Mutating a nanobody against a SpaA-like prealbumin fold domain

A phenylalanine just before the end of the target chain marks this binding site, an aromatic ring on a surface of strands bordered by loops and a short helix. The target is a SpaA-like prealbumin fold domain-containing protein from a Saprospiraceae bacterium, and the binder is a nanobody. All structures and outcomes here are computed by a model, and none is measured.

Target sequence: MDKSSALIAVLLALLPSACQREELPSLPTEPPATYSTISVMVRLCDFSEDPFCEATTPIAGANVRIFASEKDLQFGEPVLFQKTTGGDGNARFDQLEGGRYYYLETQASQGIQASIESTPNNGIAYHEVLYFE

Starting nanobody: QVQLVESGGGLVQPRGSLRLSCAASGFTLSYQNRSWYRQAPGKEREMVSTISSDGSKTNYSDSVKGRFTISRDNAKNTVYLHMNSLKPEDTAVYYCNALGSRSLPWGQGTQVTVSS

Predicted starting complex, target first:
Amino acid sequence: MDKSSALIAVLLALLPSACQREELPSLPTEPPATYSTISVMVRLCDFSEDPFCEATTPIAGANVRIFASEKDLQFGEPVLFQKTTGGDGNARFDQLEGGRYYYLETQASQGIQASIESTPNNGIAYHEVLYFE
Amino acid sequence: QVQLVESGGGLVQPRGSLRLSCAASGFTLSYQNRSWYRQAPGKEREMVSTISSDGSKTNYSDSVKGRFTISRDNAKNTVYLHMNSLKPEDTAVYYCNALGSRSLPWGQGTQVTVSS
């Protein structure tokens, strides 16, 4: 079972199946934007009591920084986006470019971790950063 | 493409030893927390051991404590599981994970079989 059942807001723009061959009145003046969300969940596992990490607890106040490349993350700049996790341990980054990699650095009192996430063309990537004690 | 590749499994006699390796490619950063998991037939995957990004903190499940040692070589982007005093109960497919992302695919794992 997936424990990351956060609120799902799925915008399904269903195009009609291609039974109609219509010419569009005009091409868009700009290409369609493709963008996505990374929903970061920072959680703590008490490995000695919960070796499967099934009942993790949220880490509030963790600092999450997002970078465009691994090199940028290594140097610590430029930071594309930065948020701290709320009481639920989440930080949500909307309106990211779809279909690409992002590089994340999470800093909590338990330490610093780096991770990588890919975004769908449109949708939500759920990203878990897990600490243990 | 980001991959986790486990290796080093095999068939071993009870009380024998093996060293498993987990190499990461496509993501060369060396400072993620890493874990080893195992899954025996008909059982759910269980966490075996975890190591912090700098290697300074480790943890083990009770079933392997004192017999297994997790280590890492950040220059090689590789995590190891040194398994000693192996028991038939340790028979499983062993996986590593760069923790914290459902978008990272599990590797194929490496089979460890301890004869009874």

Numbering runs sequentially along each chain and follows no antibody scheme. At the start, the binder's T50 rests on that phenylalanine, F132. CDR1 lies against target E70, L73 and the strand from Q113 to I116, while CDR3 reaches target E117, E128 and L130. Each mutant is compared with the parent sequence, the best design so far.

1. What does Y31->S do in the binder's CDR1? Prediction: the mutation is deleterious, and the parent sequence stays. Y31 lies against target L73, Q113 and A114, whereas the serine mutant cannot be placed reliably on the target. Serine is probably too small to cover the same surface.

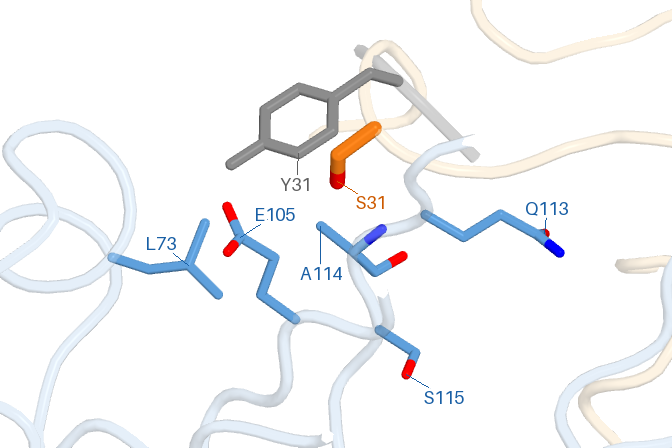
Y31->S near target L73, Q113 and A114, with the old side chain gray, the new one orange and target residues blue. The close-ups each come from a single predicted structure, whose polar contacts are dashed; a bond that most other predictions lack is treated as absent in the text.

2. How does the binder fare with F27->L/S103->R? Prediction: modelled affinity is lower, and neither mutation is kept. F27 in CDR1 sits on target Y103, A114, S115 and I116, while S103 in CDR3 only grazes target I116 to S118. The mutant's binding geometry is uncertain. Losing the ring may be the cost, but the arginine could also be responsible.

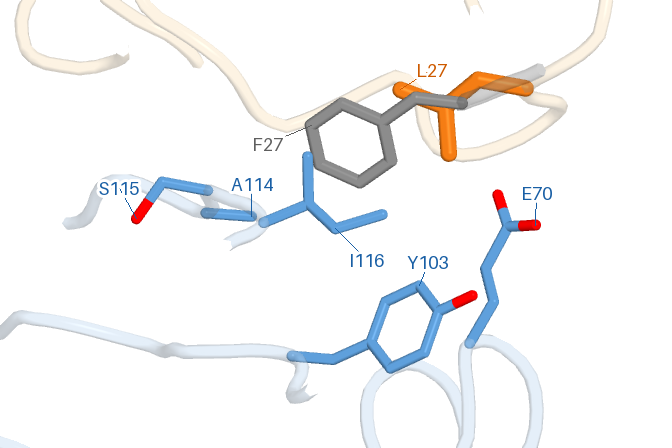
F27->L beside target E70, Y103 and A114 to I116.

3. What follows from N59->H/L99->F, in CDR2 and CDR3? Prediction: the pair is beneficial and enters the parent sequence. H59 keeps the asparagine's contact with target F47 and adds P51. Where L99 met target L130, F99 also reaches F52, C53 and F132. Binder M47, S52 and K57 settle against target F52, F132 and F47 respectively, although binder N33 loses its hydrogen bond to target Q113. Rings plausibly suit this phenylalanine-rich patch, but neither mutation can be credited alone.

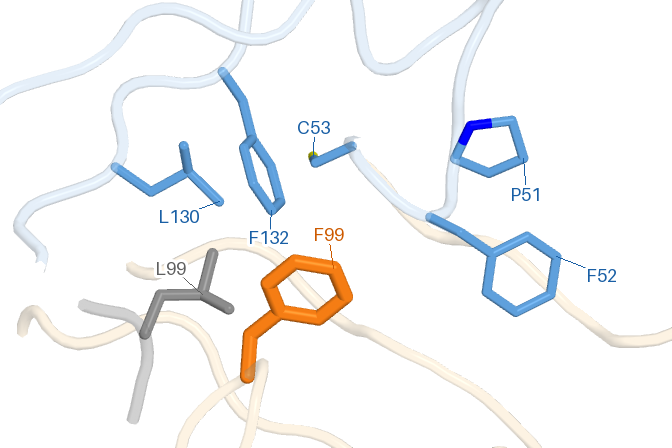
L99->F among target P51, F52, C53, L130 and F132.

4. Does L104->M in CDR3 make a difference? Prediction: it is strongly deleterious, so leucine stays. L104 lightly brushes target I116, and methionine makes similarly faint contact with Y101, I116, E117 and S118. Elsewhere, binder K57 leaves target F47. These small changes do not readily explain so large a loss.

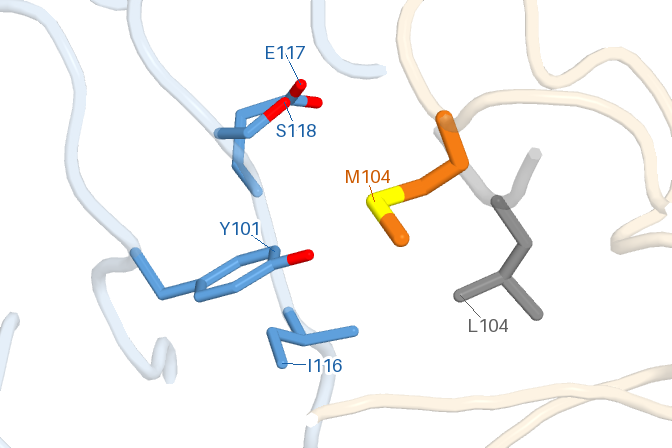
L104->M near target Y101, I116, E117 and S118.

5. What about a charge at the same position, L104->K? Prediction: expected affinity is lower, and the mutant is dropped. Lysine gives up the light touch on target I116 without finding a lasting partner, and the nanobody shifts. Binder Y31 moves from target Q113 to L73 and Q74. Binder N33 meets target Q113 but loses both F132 and its hydrogen bond to the L130 backbone. The cost may come from this wider rearrangement.

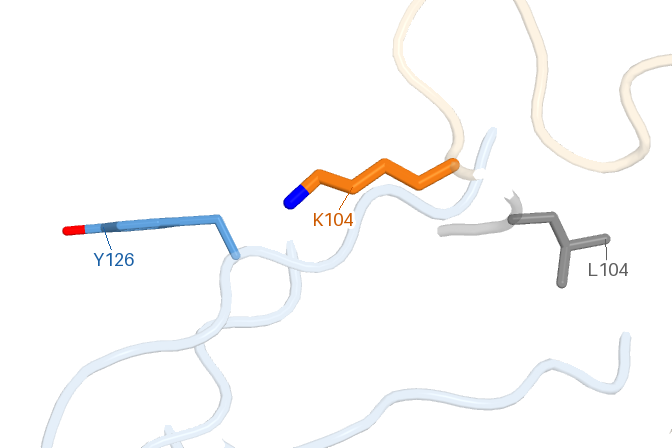
L104->K shown with target Y126.

6. What happens when CDR2 receives S53->F? Prediction: the mutation is strongly beneficial and is carried forward. Serine has no persistent target contact, but phenylalanine lies across G111, I112, Q113 and Y131. Binder F27 also gains contact with target E70, while binder S103 loses E117. The ring probably helps by burying strand surface that serine leaves uncovered.

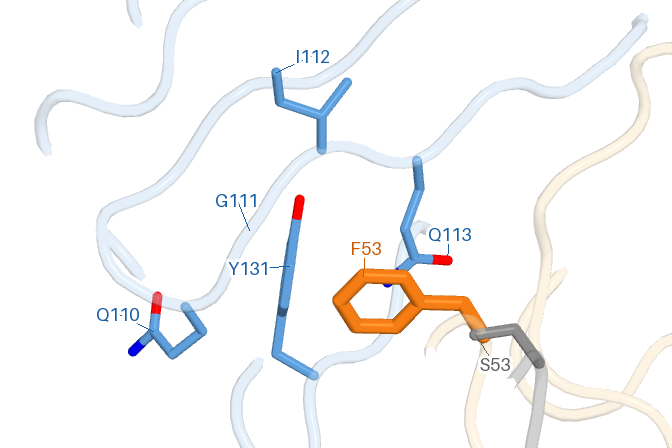
S53->F with target Q110 to Q113 and Y131.

7. How is Q32->M received in CDR1? Prediction: computed affinity is much lower, and glutamine is retained. Both side chains rest on target S115, though the mutant loses the contact between binder K57 and target F47. The position may prefer a polar amide, but the local contacts do not show why.

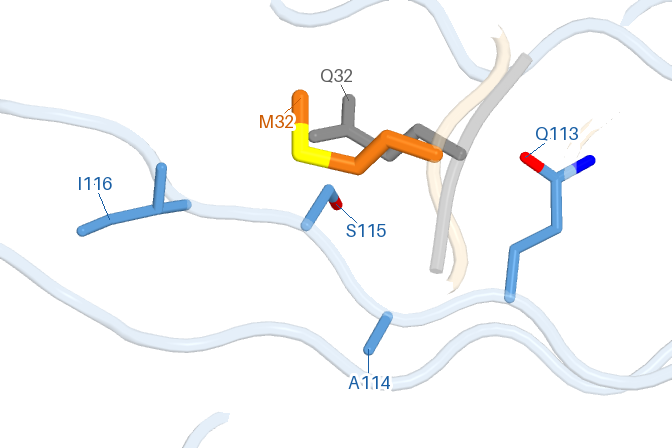
Q32->M beside target Q113 to I116.

8. What is the effect of T50->A in CDR2? Prediction: it is strongly deleterious, leaving the parent sequence unchanged. Threonine touches both F47 and F132 of the target, while alanine keeps only F47. The branched side chain seems to supply the bulk needed to span these rings.

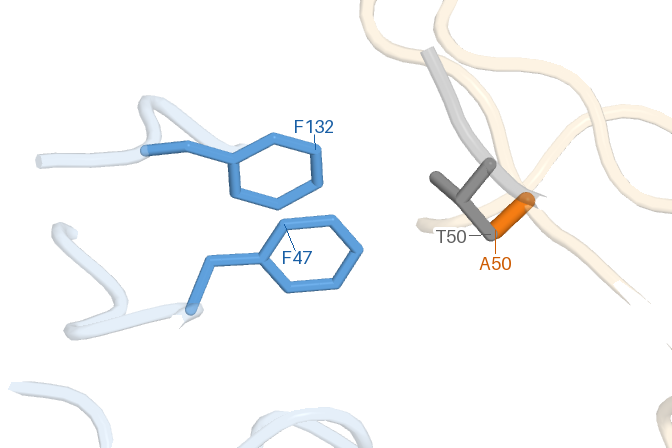
T50->A with target F47 and F132.

9. And K57->L, further along CDR2? Prediction: modelled affinity falls sharply, so lysine stays. Leucine preserves the packing against target F47 and F132 but loses E133. Lysine likely suits this spot because its hydrocarbon stem can lie on the rings while its positive tip approaches the acidic end of the target.

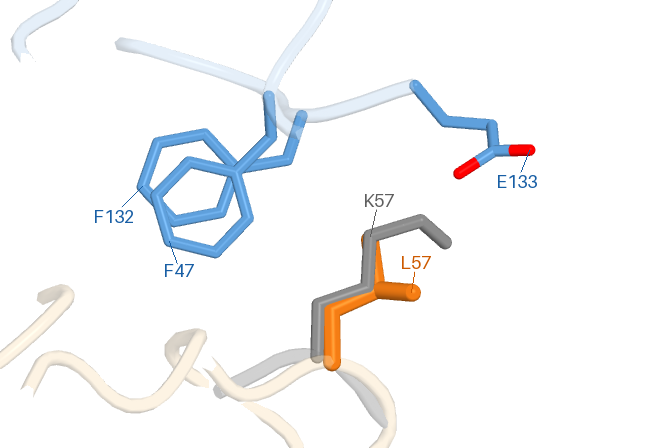
K57->L near target F47, F132 and E133.

10. What does an aromatic ring do in CDR1 with Q32->F? Prediction: this mutation is strongly deleterious and is discarded. Glutamine sits against target S115, but the mutant yields no dependable complex. Together with the methionine result, this suggests that a hydrophobic replacement is a poor fit here.

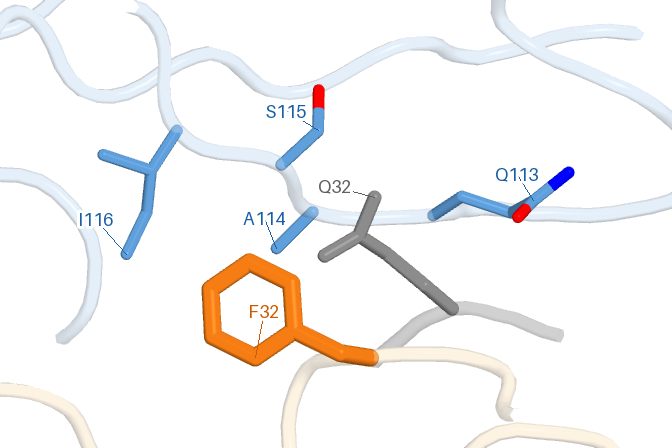
Q32->F alongside target Q113, A114, S115 and I116.

11. How does exchanging rings with Y31->H/F99->W turn out? Prediction: expected affinity is far lower, and both parent residues remain. H31 keeps the backbone-to-backbone hydrogen bond with target A114 but loses tyrosine's packing there. W99 still meets target F52, C53 and L130, yet no longer F132. A new backbone hydrogen bond between binder G100 and target E128 does not compensate. Either loss of packing could matter.

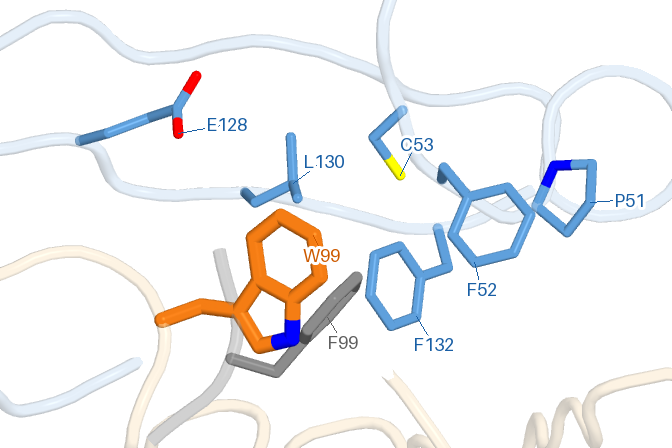
F99->W among target F52, C53, E128, L130 and F132.

12. What comes of adding positive charges through F27->R/T50->K? Prediction: the combination is strongly deleterious and is not adopted. In the parent sequence, F27 covers target E70, Y103 and A114 to I116, and T50 spans target F47 and F132. No trustworthy arrangement emerges for the mutant. Burying a charge at either largely nonpolar contact could be costly, though the effects cannot be separated.

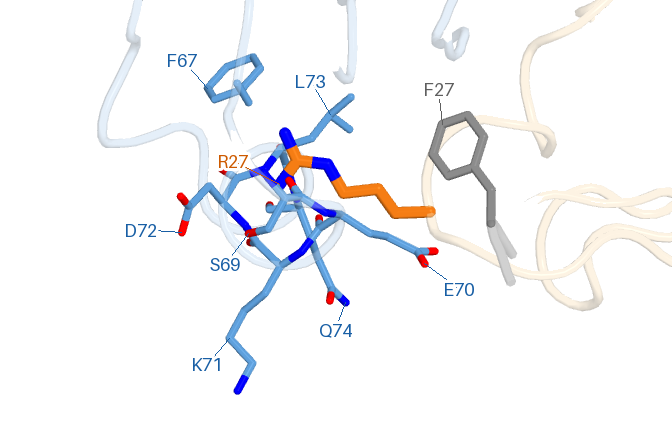
F27->R near target F67 and S69 to Q74.

13. Where does F53->L/K57->N in CDR2 lead? Prediction: computed affinity is much lower, so the parent sequence stands. F53 lies on target G111 to Q113 and Y131, and K57 on target F47, F132 and E133. The mutant's placement is too uncertain to assign contacts. Both replacements have less reach, which may matter at either position.

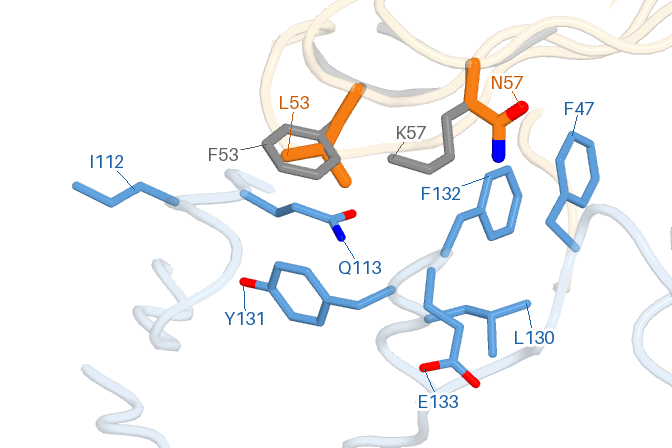
F53->L/K57->N with target F47, I112, Q113 and L130 to E133.

14. What if CDR3 gains a small side chain, G100->S? Prediction: the change is strongly deleterious and is set aside. Glycine skims target E128, V129 and L130, while the serine's backbone forms a hydrogen bond to target H127. The contacts leave the loss unexplained, and they show that a new hydrogen bond need not improve a design.

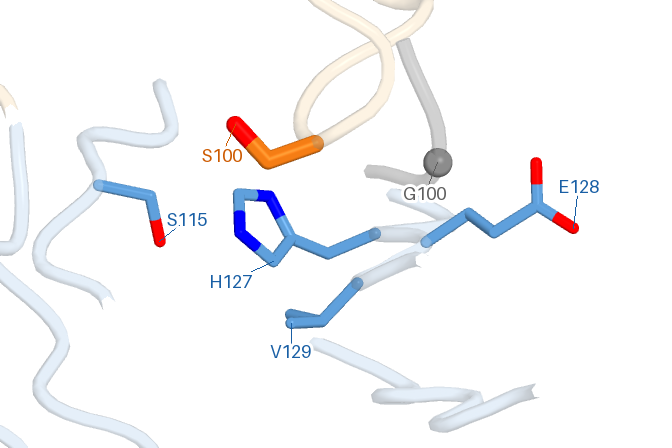
G100->S near target S115, H127, E128 and V129.

15. How does F53->P affect the binder? Prediction: it is deleterious, and phenylalanine stays. The broad contact with target G111 to Q113 and Y131 shrinks to a slight touch on I112, and the nanobody moves. Binder Y31 gains target L73, and binder N33 hydrogen-bonds to Q113. However, binder M47, S52 and K57 part from target F52, F132 and F47. The ring may therefore help seat the rest of CDR2.

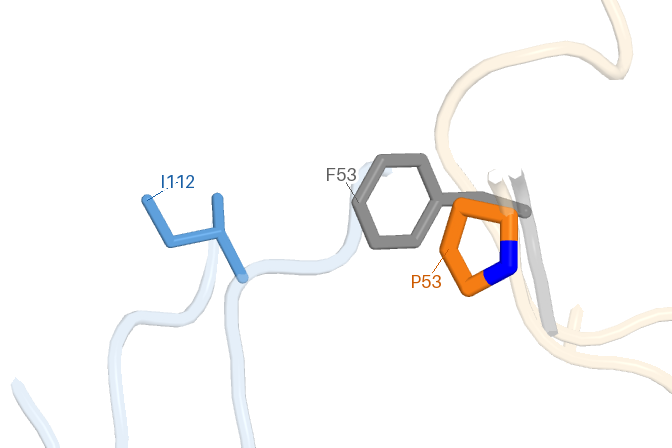
F53->P beside target I112.

16. What does a long, charged side chain do in CDR3 with G100->K? Prediction: modelled affinity is higher, and the mutant becomes the parent sequence. In place of glycine's faint contact with target E128 to L130, lysine hydrogen-bonds to the target backbone at F52 and C53. Binder S103 and L104 gain packing on target E117 and I116, while binder F27 loses E70. Lysine's length probably lets it reach a loop that serine cannot.

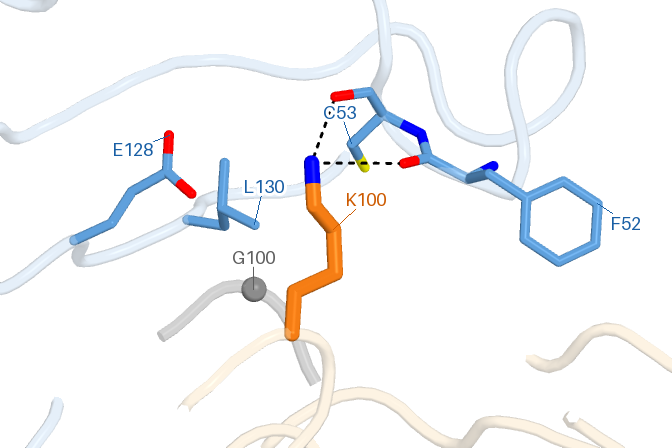
G100->K with target F52, C53, E128 and L130.

The best design overall carries S53->F/N59->H/L99->F/G100->K. Its predicted affinity is far higher than that of the starting nanobody, and its interface is modelled with confidence.

Final nanobody: QVQLVESGGGLVQPRGSLRLSCAASGFTLSYQNRSWYRQAPGKEREMVSTISFDGSKTHYSDSVKGRFTISRDNAKNTVYLHMNSLKPEDTAVYYCNAFKSRSLPWGQGTQVTVSS

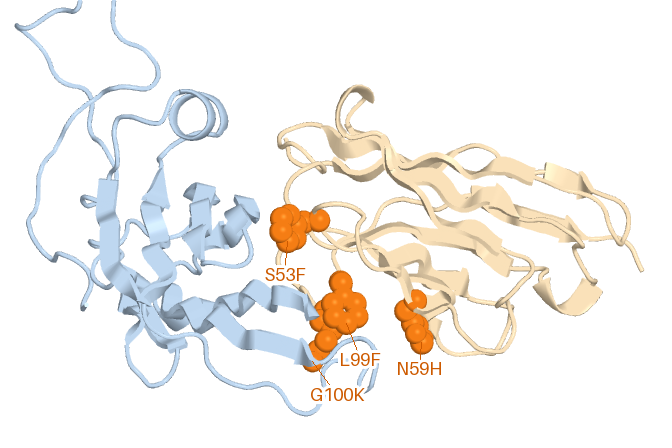
The final complex, with the target pale blue, the binder pale orange and the side chains from S53->F/N59->H/L99->F/G100->K as orange spheres.

The predictions favor a binder that covers the target's nonpolar patch of F47, P51, F52, L130 and F132. On the binder, this means threonine at 50, lysine at 57 reaching toward target E133, and the jointly introduced H59 and F99. They also favor phenylalanine at 53 against target Q113 and Y131, and a long hydrogen-bond donor, lysine, at 100. Along the target strand from Q113 to I116, they favor keeping binder Y31, Q32 and L104.

The changes to avoid in the binder, by these predictions, are serine at 31 or 100, alanine at 50, proline at 53, leucine at 57, methionine or phenylalanine at 32, and methionine or lysine at 104. Replacing F27 or enlarging F99 to tryptophan also looks unfavorable, though that evidence comes only from paired mutations.